Biochemist: The starting design is a nanobody against a Tetratrico peptide repeat group 5 domain-containing protein from Thermoprotei.

The target sequence is: MDIEKLIEEGYRRPDHELEDYFRKLYEEFNDDPRIVYEYANVLDYLGKEREAIPLYREALRKGVSGKRHDMCLVQLASSLRLVGDFRESYEILSNLFHGTKEPSSLLFLSLTLVSLNKMDEAFCLMFRYILGKNEGFLEDYRRALTQYIDEICKNQGNI

The nanobody starts as: QVQLVESGGGLVQAGGSLKVSCAASGRTKSPGAMAWFRQAPGKEREFVSGIAWDGSTEYADSVKGRFTISRDNTKNTVSLQMDSLKPEDTAVYYCAASKRFDPDLSDLEQYHYWGQGTQVTVSS

How does it sit?

Structural biologist: The structures and the changes in binding are all predictions, not measurements. Numbering runs sequentially along each chain, without an antibody scheme.

The binder covers a mostly helical surface. In CDR3, Lys99 and Arg100 reach acidic residues around the target's Tyr11, while Phe101 rests against the target's Met71 and Gln75. In CDR1, Arg27 meets the target's Tyr45, and Lys29 pairs with its Asp44 and Glu49. Trp53 in CDR2 lies on a largely hydrophobic patch.

Biochemist: The first step is Gln110Ser in CDR3, where the glutamine only grazes the target's Glu8. What happens?

Structural biologist: It ranks about the same as the parent sequence, meaning the best design so far, which stays in place. Ser110 makes no lasting contact, so the brush with Glu8 seems dispensable.

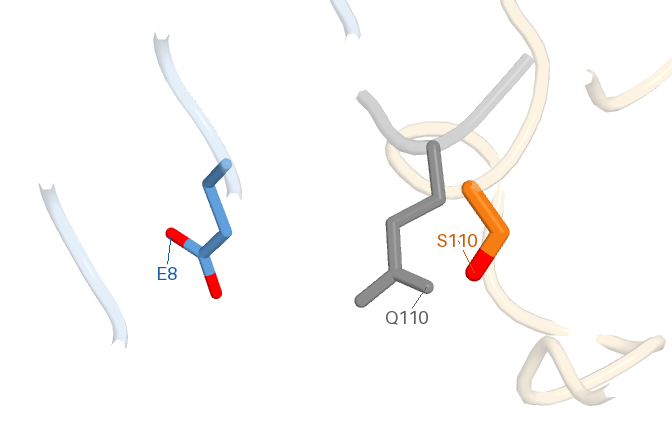
Gln110Ser near target Glu8, with the old side chain gray, the new one orange and target residues blue. The close-ups each come from a single predicted structure, whose polar contacts are dashed; only those that persist from model to model count as bonds in the text.

Biochemist: What about Lys99Arg? The lysine forms a salt bridge with the target's Asp15, hydrogen-bonds to its Arg13 backbone and lies against its Tyr11 and Tyr45.

Structural biologist: Predicted binding is far weaker, and the binder can no longer be placed reliably. The charge is preserved, so the site probably also selects for shape, and arginine's broad guanidinium group may not fit where lysine's compact tip does.

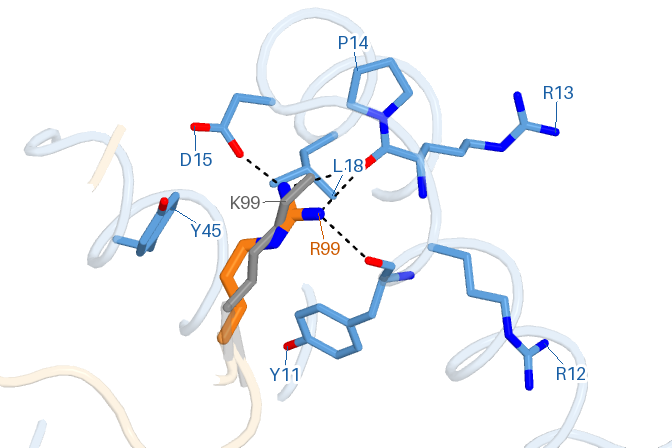
Lys99Arg among target Tyr11, Arg13, Asp15 and Tyr45.

Biochemist: The binder's Arg100 pairs with the target's Glu8 and Glu38 and leans on its Tyr11, though close to its positive Arg68. How does Arg100Asn fare?

Structural biologist: It ranks far worse, with no dependable binding position. Asparagine is short and neutral, so it presumably gives up the salt bridges, which would outweigh any relief from repulsion.

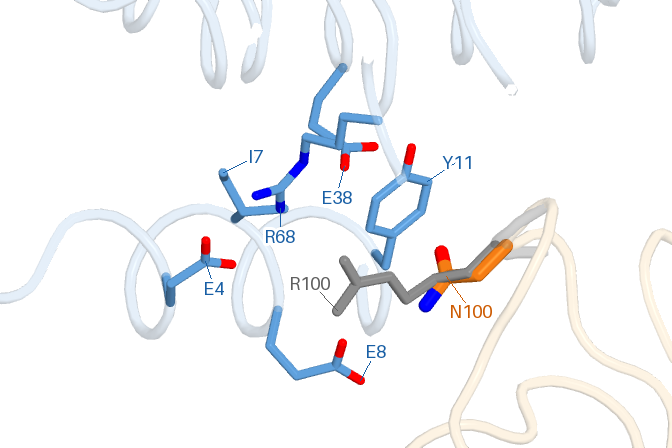
Arg100Asn laid onto the earlier pose, with target Glu8, Tyr11, Glu38 and Arg68.

Biochemist: And Lys99Thr, replacing the lysine that reaches past the target's tyrosines to Asp15?

Structural biologist: That is a large predicted loss, and the arrangement of the complex becomes uncertain. Threonine likely lacks both the length to lie along the rings and the charge to pair with the aspartate.

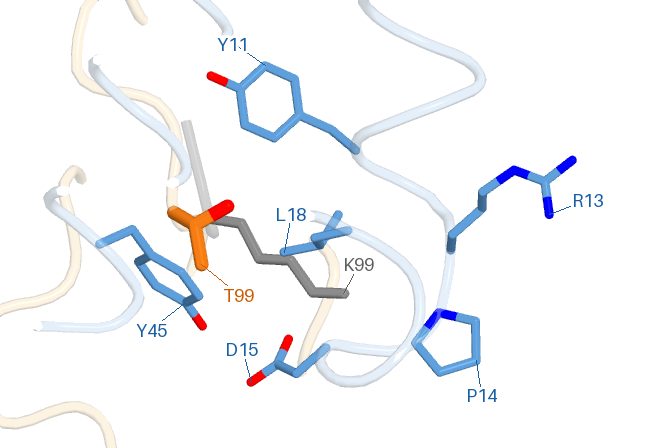
Lys99Thr laid onto the earlier pose, with target Tyr11, Asp15 and Tyr45.

Biochemist: Glu109Arg reverses a charge in CDR3, where the glutamate just brushes the target's Glu8. Does that matter?

Structural biologist: Predicted binding is essentially unchanged, so the change is not kept. Arg109 makes a backbone hydrogen bond with the target's Arg12, but a new contact need not bring a net benefit.

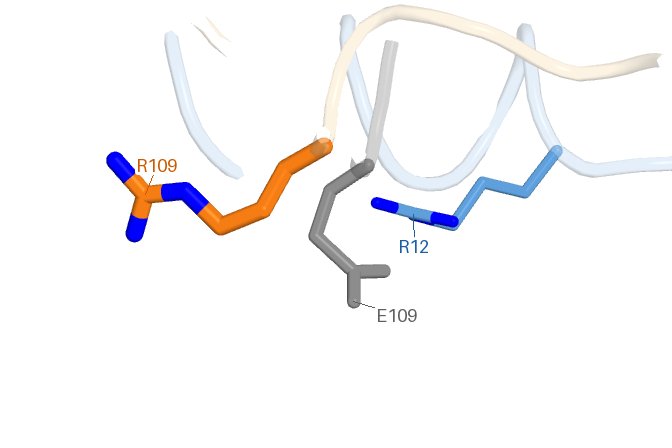
Glu109Arg beside target Arg12.

Biochemist: In CDR1, Pro31 has no persistent contact with the target. What does Pro31Leu do?

Structural biologist: It ranks better and becomes the parent sequence. Leu31 lightly touches the target's Tyr45, and the binder's Phe101 picks up the target's Val74. Such modest contacts hardly explain the gain; replacing proline may let the loop settle differently.

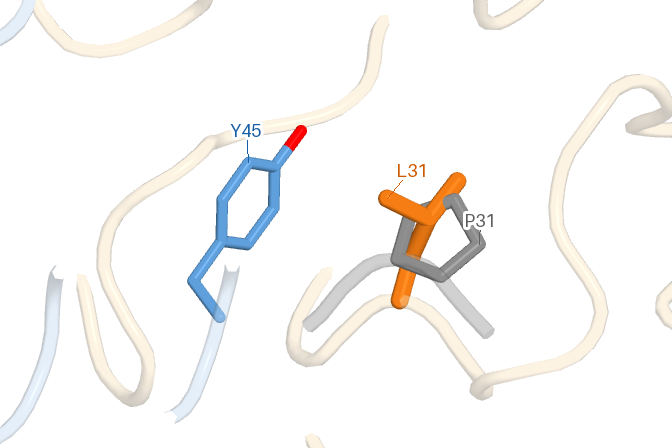
Pro31Leu beside target Tyr45.

Biochemist: Its neighbour Gly32 also lacks a stable contact. What about Gly32Pro?

Structural biologist: This is predicted to strengthen binding, and it is carried forward with Leu31. Pro32 sits against the target's Tyr45. The binder's Phe101 trades the target's Met71 and Val74 for Asn41 and Asp44, while the binder's Trp53 trades the target's Ser104 for Gln75. Proline plausibly stiffens the loop while offering a compact nonpolar surface to the tyrosine ring.

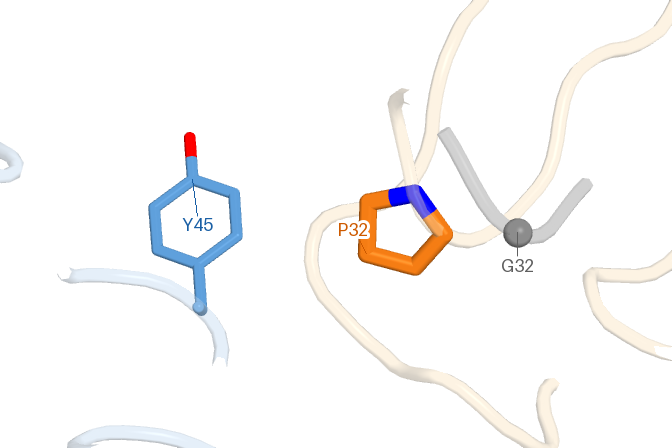
Gly32Pro beside target Tyr45.

Biochemist: The binder's Phe101 now nestles against the target's Asn41, Asp44, Tyr45 and Gln75. What if Phe101Tyr adds a hydroxyl?

Structural biologist: The design is much less likely to bind, by the model. Tyr101 leaves those partners for the target's Met71, and contacts shift elsewhere too. The likely reason is that the site has no room for the hydroxyl, so the ring moves.

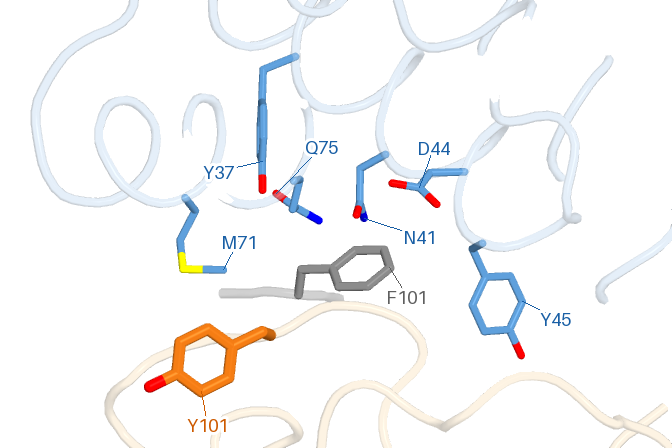
Phe101Tyr with target Asn41, Asp44, Tyr45, Met71 and Gln75.

Biochemist: Trp53Thr shrinks the CDR2 residue that at this point covers the target's Gln75, Ser78 and Phe108. How does it rank?

Structural biologist: About level with the parent sequence, which keeps its tryptophan. Thr53 only skims Gln75, and the binder's His112 loses touch with the target's Arg12. The large ring apparently contributes less than its footprint suggests.

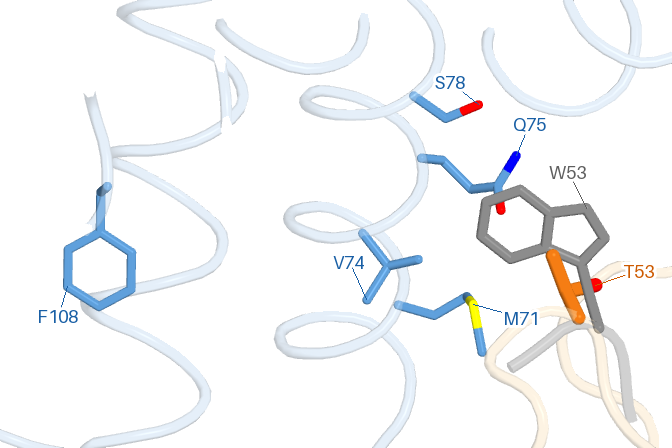
Trp53Thr with target Gln75, Ser78 and Phe108.

Biochemist: Arg100Phe puts an aromatic ring in place of the arginine that touches the target's Tyr11, Glu8 and Glu38. What follows?

Structural biologist: A large predicted loss, with no trustworthy placement of the binder. A ring could in principle stack on tyrosine, but it cannot form salt bridges with the glutamates, which probably matter more.

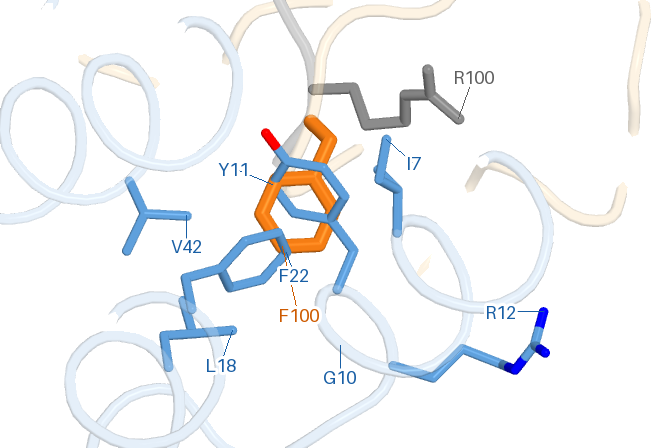
Arg100Phe laid onto the earlier pose, with target Ile7, Tyr11 and Leu18.

Biochemist: Tyr113 in CDR3 donates a hydrogen bond to the target's Asp15. What is the effect of Tyr113Ala?

Structural biologist: The ranking hardly moves, and the parent sequence stands. Ala113 has no regular partner, so that bond looks optional, perhaps because the binder's Lys99 already engages the same aspartate.

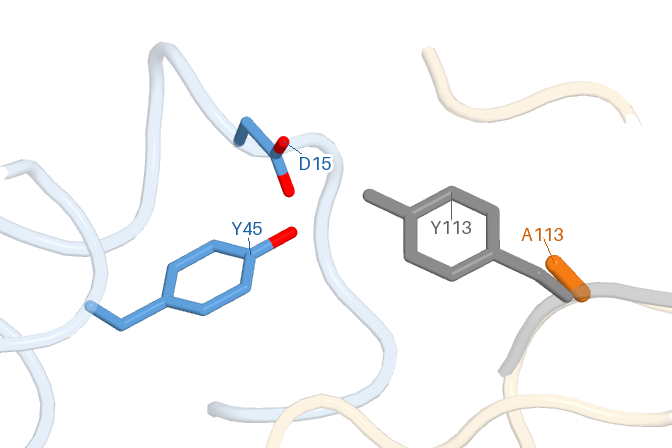
Tyr113Ala with target Asp15 and Tyr45.

Biochemist: And Gln110His, at the binder position that skims the target's Glu8?

Structural biologist: There is no clear predicted gain or loss, so glutamine stays. Histidine makes the same glancing contact. Together with the serine result, this suggests a tolerant position at the rim.

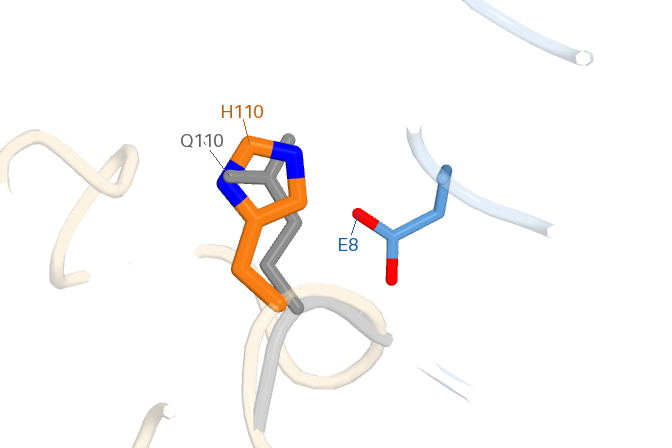
Gln110His near target Glu8.

Biochemist: Lys99Glu reverses the charge facing the target's Asp15 and the backbone of its Tyr11 and Arg13. How does that step go?

Structural biologist: It ranks far worse, and no convincing complex emerges. A carboxylate would be expected to repel Asp15, and it cannot donate hydrogen bonds to backbone carbonyls as lysine can.

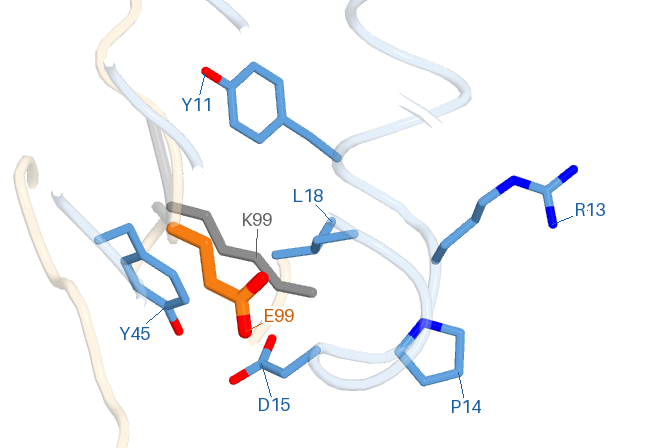
Lys99Glu laid onto the earlier pose, with target Tyr11, Arg13 and Asp15.

Biochemist: What about Arg100Trp? It swaps the arginine between the target's Glu8, Glu38 and Tyr11 for a ring that can donate a hydrogen bond.

Structural biologist: Predicted binding is much weaker, and the binder's position is unresolved. Bulk and a neutral donor seem to be no substitute for a positive charge on a flexible chain.

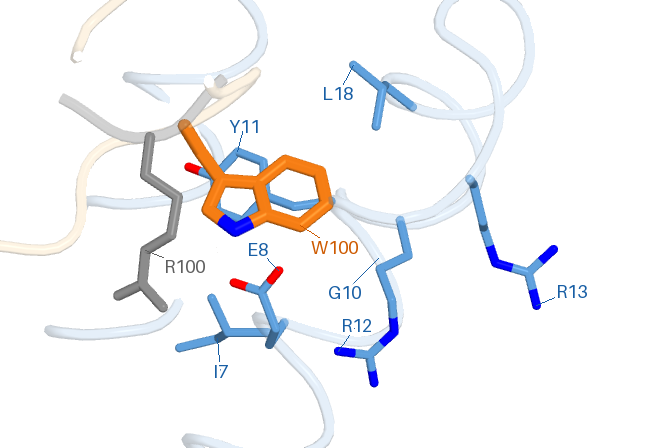
Arg100Trp laid onto the earlier pose, with target Ile7, Glu8 and Tyr11.

Biochemist: Arg100Ile offers those same target glutamates and tyrosine a branched aliphatic side chain. How does it compare?

Structural biologist: By the model, it is far less likely to bind, and it has no well-defined docking. Like asparagine, phenylalanine and tryptophan, isoleucine removes the charge, which is the simplest explanation for them all.

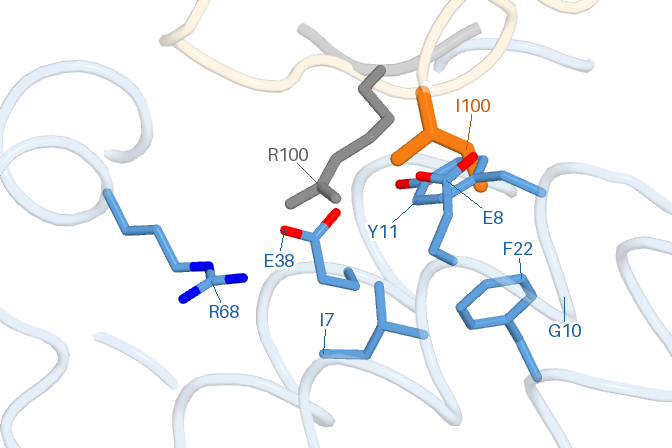
Arg100Ile laid onto the earlier pose, with target Glu8, Tyr11 and Glu38.

Biochemist: Pro103 in CDR3 has a backbone hydrogen bond with the target's Lys67. What does Pro103Val bring?

Structural biologist: A predicted gain, so Val103 joins Leu31 and Pro32 in the parent sequence. The backbone bond remains, the binder's Arg100 gains a salt bridge to the target's Glu4, and the binder's His112 leaves the target's Arg12. Valine adds no contact of its own, so the benefit may come indirectly, through the shape of the loop.

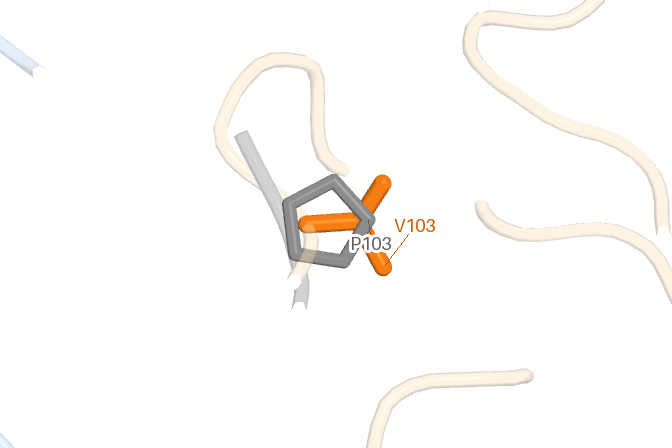
Pro103Val, with no target residue close enough to be drawn.

Biochemist: Phe101Leu replaces the ring lying against the target's Asn41, Asp44, Tyr45 and Gln75. What is the result?

Structural biologist: It ranks worse, though the drop is smaller than with tyrosine. Leu101 loses Tyr45 while keeping the other partners, which suggests that it fits the site but fills it less fully than phenylalanine.

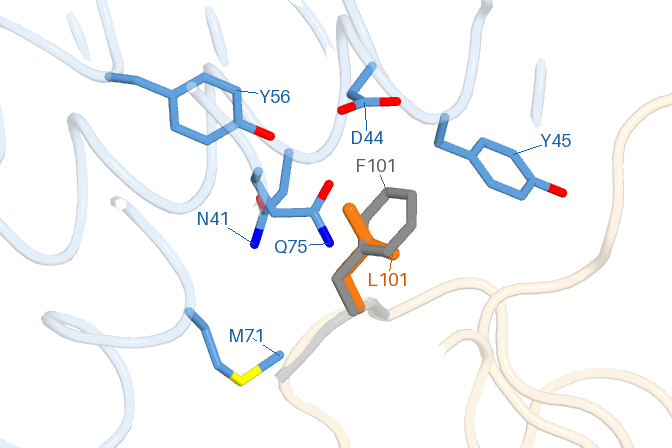
Phe101Leu with target Asn41, Asp44, Tyr45 and Gln75.

Biochemist: And Pro32Arg, where the binder's proline rests on the target's Tyr45?

Structural biologist: It is predicted to weaken binding greatly. Arg32 still meets Tyr45 and adds a hydrogen bond to the target's Asn41. However, the binder's Arg27 stops resting on Tyr45, its Arg100 loses the target's Glu4, and its Trp53 and Phe101 move against the target's Met71. A long, flexible residue probably disturbs the fit that proline supports.

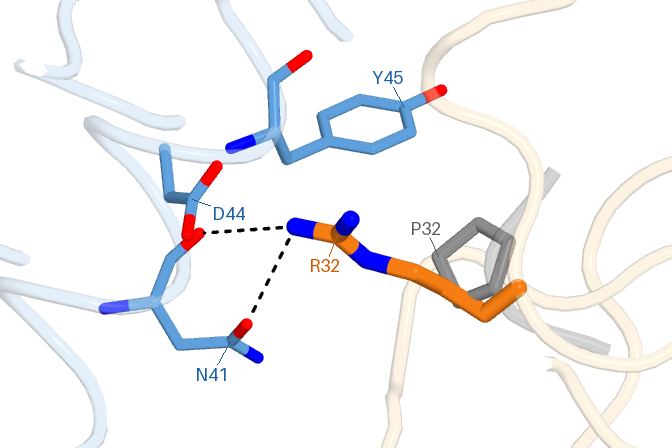
Pro32Arg with target Asn41, Asp44 and Tyr45.

Biochemist: Which design is best overall?

Structural biologist: The one carrying Pro31Leu, Gly32Pro and Pro103Val. It ranks far better than the start, and its interface is predicted with confidence.

Its sequence is: QVQLVESGGGLVQAGGSLKVSCAASGRTKSLPAMAWFRQAPGKEREFVSGIAWDGSTEYADSVKGRFTISRDNTKNTVSLQMDSLKPEDTAVYYCAASKRFDVDLSDLEQYHYWGQGTQVTVSS

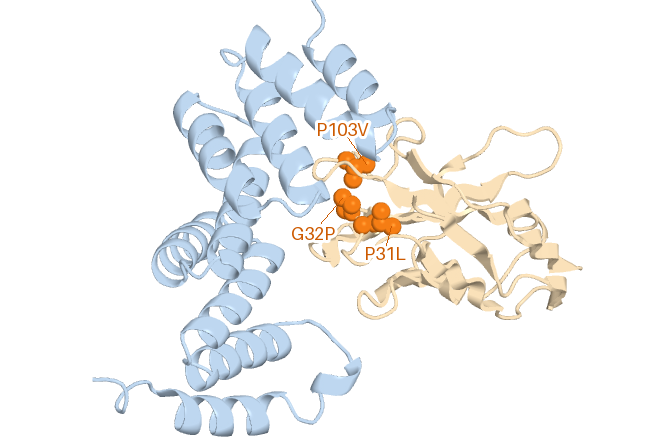
The final complex, with the target pale blue, the binder pale orange and the side chains of Leu31, Pro32 and Val103 as orange spheres.

Biochemist: So what does this target want from a binder?

Structural biologist: The predictions favor a CDR3 core of Lys99, Arg100 and Phe101. Position 99 wants lysine's slim, positive side chain, reaching past the target's Tyr11 and Tyr45 to Asp15. Position 100 wants arginine's charge and reach toward the target's Glu38 and nearby glutamates. Position 101 wants a plain aromatic ring beside the target's Asn41, Asp44 and Tyr45.

The predicted gains come from residues around that core, probably in part through loop shape: leucine at 31, proline at 32 against the target's Tyr45, and valine at 103. Binder positions 53, 109, 110 and 113 tolerate the changes tried, without benefit. The binder's Arg27, Lys29 and Asp102 also make contacts, but their importance is untested.

The predictions argue against removing the positive charge at 99 or 100, putting arginine at 32, or shrinking Phe101 to leucine. They also argue against assuming that a similar residue is safe in the core, since Lys99Arg and Phe101Tyr both bring large predicted losses.